# Changing a minibinder for an HU family protein

The target is an HU family DNA-binding protein from Eubacteriales.

Target sequence: MVKNDVLRNVAGKLEGYSQKDVEAVLSAYAEVVIETLTNDKTEKVPLIGIGNFTAKHVDEKSGIVQLGENKGSTWHKDAEDQLAFKISKSVKTLA

Starting binder: SSELDQIVSELRRELRELGVSPETVEDLAAQVREIAEGNPLLLPPALFVAEIFVEWARRKKRAKEKKEAKASH

Folding the sequences together gives this model.
């Protein structure tokens, strides 16, 4: 299932909302997620019925590029807070 | 599931294009795969989460470029 299929199916469940309207709402939700967790790393932002977005601390790392045009060179990444998602346990068991 | 494989593959490609480290690319890919692994009903939310991860990476790249451009003055 590709992005446009999802947007069309969501719009099809609603009256008076086009695919473009649905995309605008989902984009606004994405902005709320990113802004909230940028401003407060202790927050959880629910995707209602599915799970939660959180901030996750990622330690400083380095290594050697495994694939692509820069293979064999070194890379380095500073410690940072990263976006993460944790699915609800109850949703994962649905069939 | 080939649909989940496609979602995860596209996520990896987009994150790599945005300069995300290999370790972070794989960590985010694993989180998205875990959402819909064994349950195709969860493919739409897995795709949506993947897209939010990409948008977050885009914003980080823009912020880094802006900061670097300022520092070169």
């Amino acid at each position: 299932m590709v992005k446009n299929d999802v947007l069309r199916n969501v719009a099809g469940k609603l009256e008076g909302y086009s695919q473009k309207d649905v995309e605008a709402v989902l984009s606004a939700y994405a902005e709320v997620v990113i802004e909230t967790l940028t401003n407060d790393k202790t927050e959880k932002v629910p995707l209602i019925g599915i799970g939660n977005f959180t901030a996750k601390h990622v330690d400083e790392k380095s290594g050697i590029v495994q694939l692509g045009e820069n293979k064999g060179s070194t890379w380095h990444k500073d410690a940072e807070d990263q976006l993460a998602f944790k699915i609800s346990k109850s949703v994962k068991t649905l069939a | 599931s080939s649909e989940l494989d496609q979602i995860v593959s596209e996520l990896r490609r987009e994150l790599r294009e945005l300069g995300v480290s290999p370790e972070t690319v794989e960590d985010l890919a694993a989180q998205v795969r875990e959402i819909a692994e064994g349950n195709p009903l969860l493919l739409p939310p897995a795709l949506f989460v993947a897209e939010i991860f990409v948008e977050w990476a885009r914003r980080k790249k823009r912020a880094k470029e802006k900061k670097e451009a300022k520092a070169s003055h």

All structures here are computed rather than measured, so read every binding outcome as a prediction too.

## Variant 1

Would you expect L47→Y, F48→Y and K60→Q to help this binder engage the target?

Yes, they are predicted to help. All sit in binder helix 3. Y47 keeps leucine's contacts with target V2 and K3, adds V6 and hydrogen-bonds to the K3 backbone. Y48 keeps phenylalanine's contacts with target L26, Y29 and L47 and bonds to the L26 backbone. Q60 gives up a salt bridge to target E80. Tyrosine's combination of ring and hydroxyl may explain the gain, though no change is tested alone. This becomes the running best.

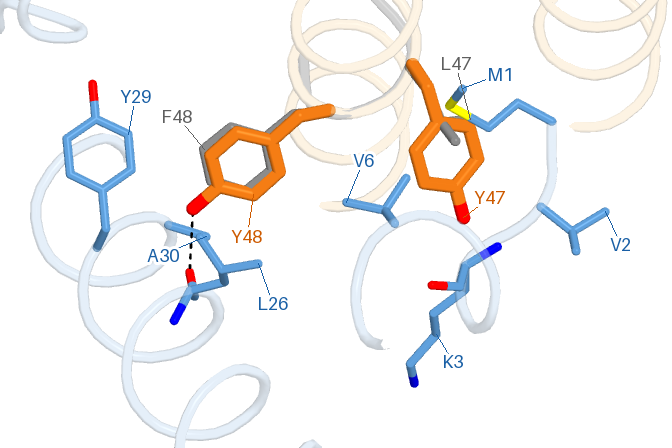
F48→Y and L47→Y near target K3, V6, L26 and Y29, with old side chains gray, new ones orange and target residues blue. In every panel, a dashed line is a polar contact in that particular model; the text goes by what most predictions agree on, which may be fewer bonds.

## Variant 2

Is the variant with I35→R, L43→V and R59→Y better, worse or the same as the running best for binding?

Far worse, by prediction. Previously, binder I35 rests against target F85 and I87, L43 grazes target M1, and R59 meets target I34. The variant cannot be placed reliably, so its contacts are unknown. Putting charged arginine on a hydrophobic patch is one plausible cause.

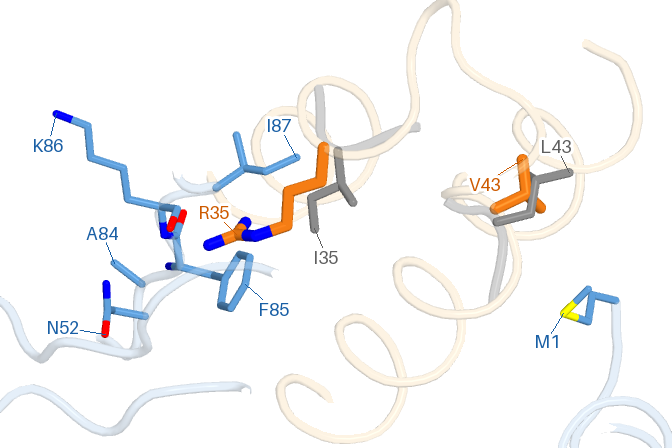
I35→R and L43→V laid onto the earlier design's pose, near target M1, F85 and I87.

## Variant 3

If Q6→R and Y48→H were adopted, would they be worth keeping?

No, predicted binding declines. Binder H48 still meets target L26 and Y29 but loses target L47 and the backbone hydrogen bond, perhaps because its smaller ring falls short. In helix 1, R6 loses glutamine's faint contact with target M1. Either change could contribute.

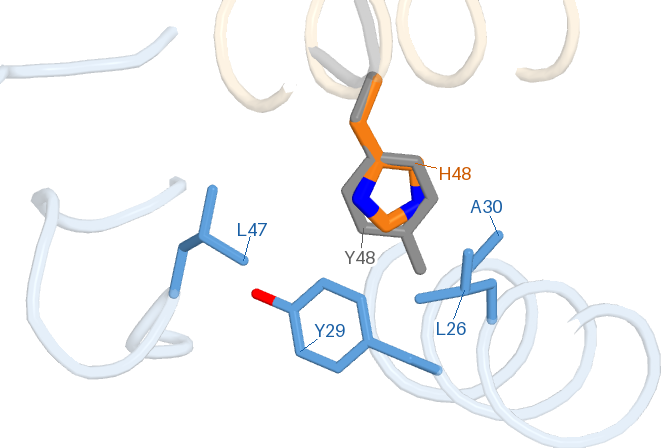
Y48→H beside target L26, Y29 and L47.

## Variant 4

Would you expect Y47→N, Y48→F and V49→P to help engagement?

No, they are predicted to hinder it severely, and no dependable bound arrangement emerges. The changes remove both tyrosines that bond to the target backbone, along with the valine lying against target F53 and F85. Proline, which lacks a backbone NH, may also distort binder helix 3.

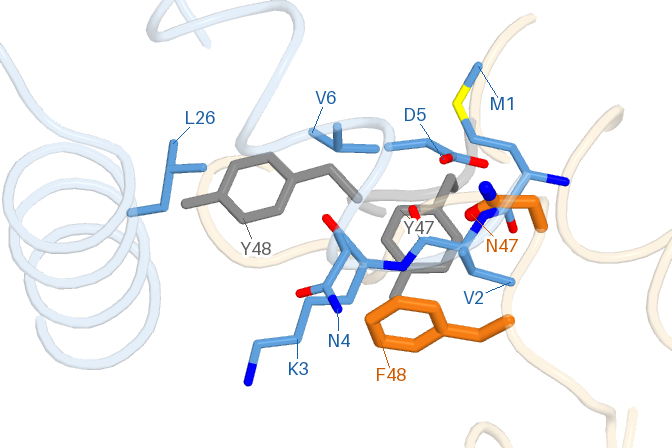
Y48→F and Y47→N superimposed on the earlier design's pose, near target V2, K3, V6 and L26.

## Variant 5

Does I35→F leave binding better, worse or the same?

Worse, in the model. From binder helix 2, phenylalanine touches target F85 and I87 just as isoleucine does. Binder L42 gains target I87, but E34 loses its salt bridge to target K92 and W56 loses contact with target D81. The bulkier ring may shift how the binder sits.

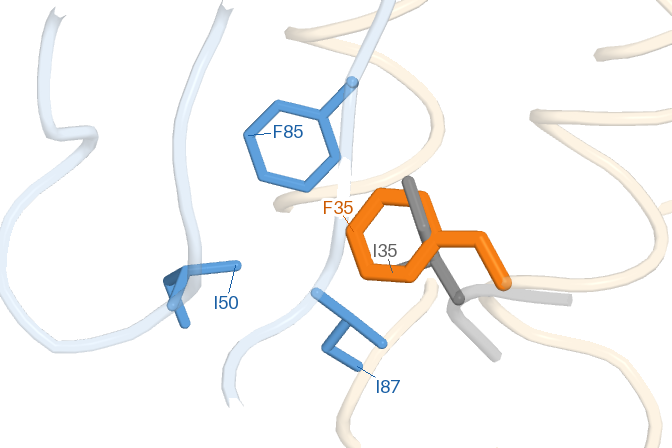
I35→F beside target I50, F85 and I87.

## Variant 6

Would L41→N and P44→V be worth keeping for binding?

Yes, predicted binding improves. The contacts do not explain why: binder loop position 41 has no lasting target partner before or after, and position 44 meets target M1 either way. The effect might come from how the loop leads into helix 3. Both changes join the running best.

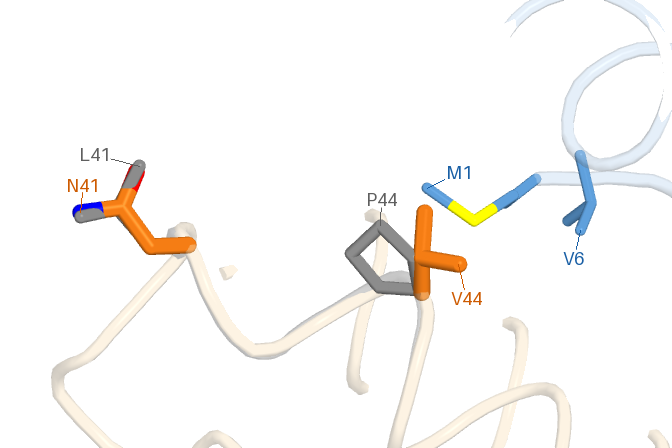
P44→V and L41→N with target M1 and V6.

## Variant 7

Would you expect V49→I to help the binder engage?

No, modelled engagement seems unaffected. In helix 3, isoleucine retains valine's contacts with target F53 and F85 and also reaches target L47. This hydrophobic patch appears to accept the extra carbon without rewarding it, and V49 stays.

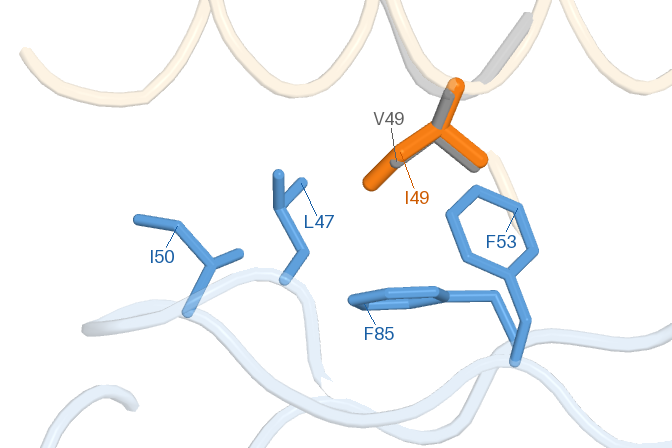
V49→I among target L47, F53 and F85.

## Variant 8

Is the variant with S21→D and Y48→F better, worse or the same as the running best?

Worse, as computed. At binder loop position 21, a hydrogen bond to target K77 becomes a salt bridge, but the new negative charge lies near target E80. F48 touches target V6 and L26 while losing Y29, L47 and the L26 backbone bond. Binder Y47 also loses its bond to target K3. Charge repulsion, the missing hydroxyl or both could be responsible.

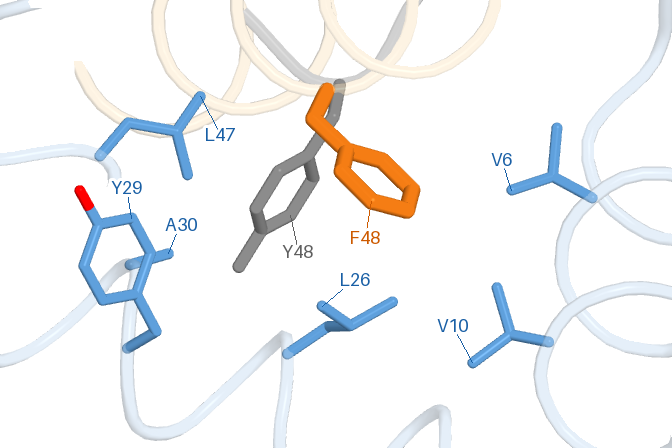
Y48→F near target V6, L26, Y29 and L47.

## Variant 9

If Y47→D and Y48→S were adopted, would they be worth retaining?

No, predicted binding falls sharply, leaving no trustworthy placement. The two tyrosines cover target V2, K3, V6, L26, Y29 and L47. Short, polar aspartate and serine probably cannot fill this largely hydrophobic surface.

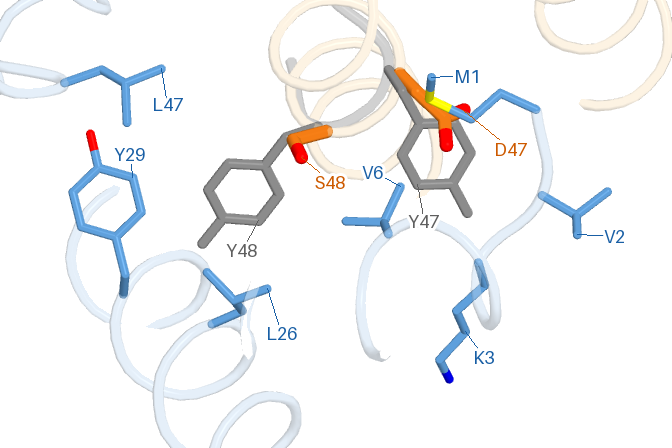
Y48→S and Y47→D laid onto the earlier design's pose, near target K3, V6, L26 and Y29.

## Variant 10

Would you expect L28→N to help engagement?

Yes, it is predicted to help. Leucine in binder helix 2 only brushes target L83, whereas asparagine hydrogen-bonds to that residue's backbone. Binder S21 and T24 also gain hydrogen bonds to target E80, and binder E34 reaches target I87. A small amide seems well suited to the available backbone groups of this target strand. N28 joins the running best.

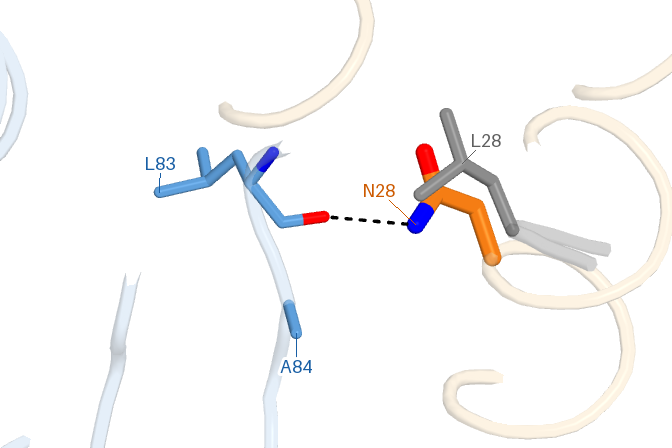
L28→N beside target L83 and A84.

## Variant 11

Is the Y47→N variant better, worse or the same for binding?

Worse, according to the prediction. Binder Y47 lies across target M1, V2, K3 and V6 and bonds to the K3 backbone. Asparagine sustains none of this, and a new contact between binder T24 and target Q82 does not compensate. Hydrogen-bonding ability is apparently insufficient here without tyrosine's reach and surface.

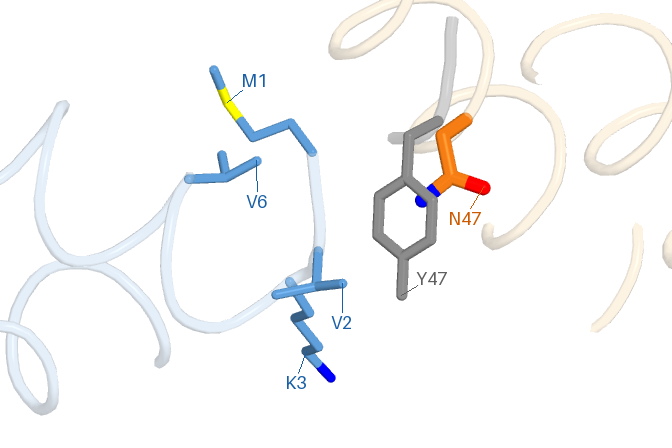
Y47→N beside target M1, V2, K3 and V6.

## Variant 12

Would E23→M, V44→T and I52→E be worth keeping?

No, computed binding declines steeply, and the binder's position becomes uncertain. Beforehand, binder E23 skims target K77, V44 meets target M1 and V6, and I52 nestles against target Y29, A30 and F53. Burying glutamate in that last hydrophobic cluster is a likely cost, although the other changes may share the blame.

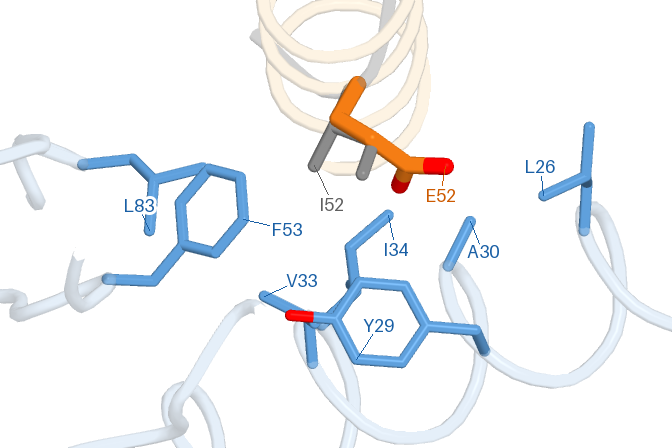
I52→E superimposed on the earlier design's pose, near target Y29, A30 and F53.

## Variant 13

Would you expect Q31→L, F53→T and W56→L to help engagement?

No, they are predicted to hinder it greatly. In the running best, Q31 bonds to the target F85 backbone, and binder F53 contacts target F53, L83, A84 and F85. Binder W56 stretches from target helix residues I34, L37 and T38 to strand residues including D81 and L83. No reliable complex emerges for the variant, plausibly because two large aromatic side chains are gone.

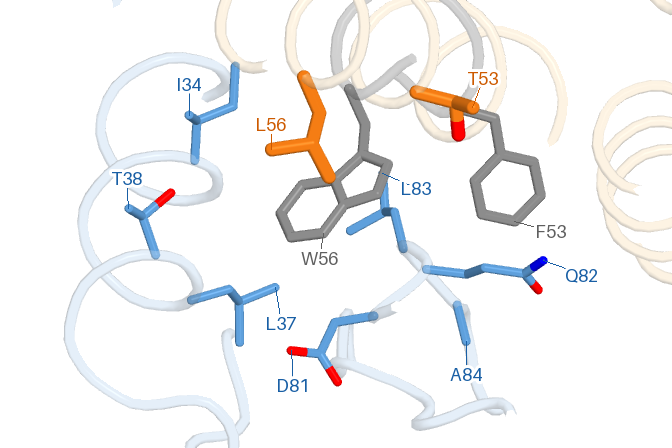
W56→L and F53→T near target I34, L37, L83 and A84.

## Variant 14

Is R59→H better, worse or the same as the running best?

About the same, by prediction. In binder helix 3, histidine keeps the contact with target I34 and trades arginine's salt bridge to target E31 for contact with T38. That bridge seems replaceable, but the change is not carried forward.

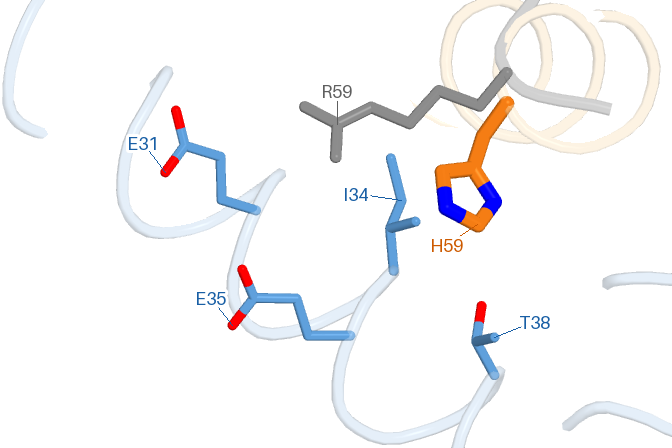
R59→H beside target E31, I34 and T38.

## Variant 15

If E3→Q and N39→D were adopted, would they be worth keeping?

Not especially; predicted binding hardly moves. In helix 1, Q3 grazes target M1, where glutamate has no stable partner. Loop position 39 swaps a faint contact with target L94 for one with K92. Target K92 gains hydrogen bonds to the backbones of binder E34, I35 and E37 but loses its salt bridge to E34, possibly an even trade. Neither change is kept.

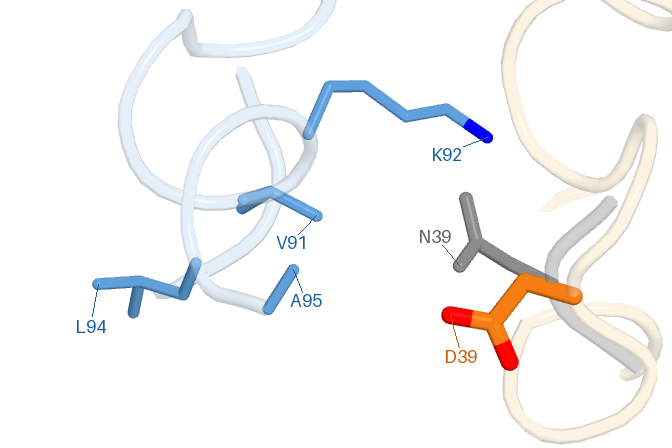
N39→D near target K92 and L94.

## Variant 16

Would you expect Q31→F to help the binder engage?

No, predicted engagement is about unchanged. In helix 2, phenylalanine still meets target A84 but loses glutamine's bond to the F85 backbone. Binder S21 and N28 lose hydrogen bonds too, while binder L42 and Q60 gain contacts with target V91 and D81, respectively. Gains may offset losses, and Q31 stays.

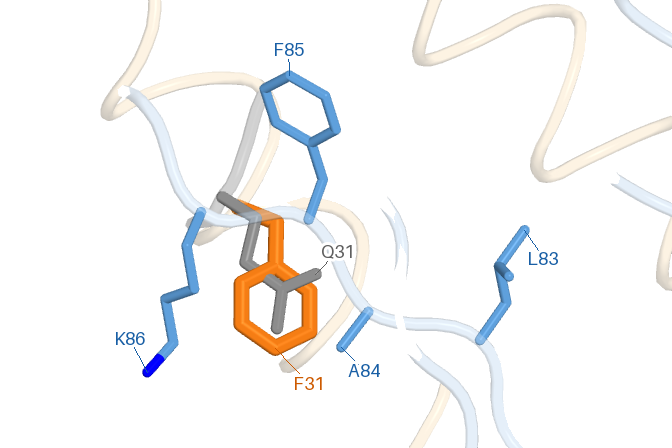
Q31→F beside target L83, A84 and F85.

## Variant 17

Does L42→Y make binding better, worse or the same?

About the same, as modelled. In the binder loop, tyrosine settles against target I50 and V91, which leucine only brushes, but binder E34 loses its salt bridge to target K92. The closer packing may merely balance that loss, and L42 stays.

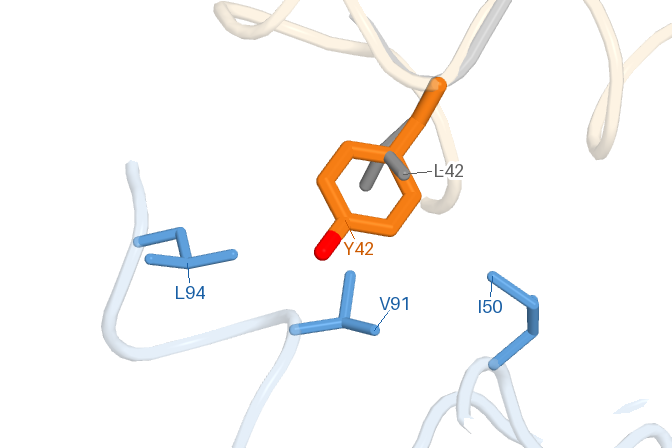
L42→Y near target I50, V91 and L94.

## What this target wants from a binder

The overall best is variant 10, carrying L28→N, L41→N, P44→V, L47→Y, F48→Y and K60→Q. It is predicted to bind far better than the start.

Final binder: SSELDQIVSELRRELRELGVSPETVEDNAAQVREIAEGNPNLLVPAYYVAEIFVEWARRQKRAKEKKEAKASH

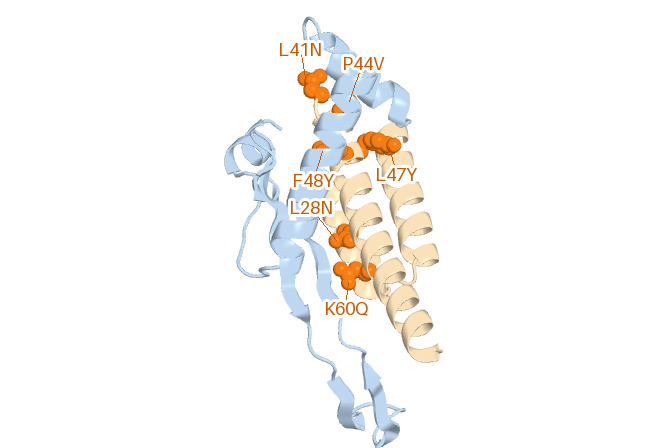
The whole final complex, with the target pale blue, the binder pale orange and side chains that differ from the start as orange spheres.

The predictions favor a broad hydrophobic face on binder helix 3. Tyrosines at 47 and 48 combine packing with hydrogen bonds to the backbones of target K3 and L26. Valine or isoleucine suits 49, followed by a hydrophobic side chain at 52 and large aromatics at 53 and 56, although the evidence for 48, 52, 53 and 56 comes from combined changes.

On helix 2, they favor asparagine at 28, bonding to the target strand, and isoleucine over phenylalanine at 35. Binder N41 and V44 are favored as a pair. Positions 31, 42 and 59 each tolerate the single change tried, but added contacts need not improve predicted binding.

The predictions argue against shrinking the interface aromatics and, less certainly, against charges at 35 or 52, proline at 49 and an acidic side chain close to target E80.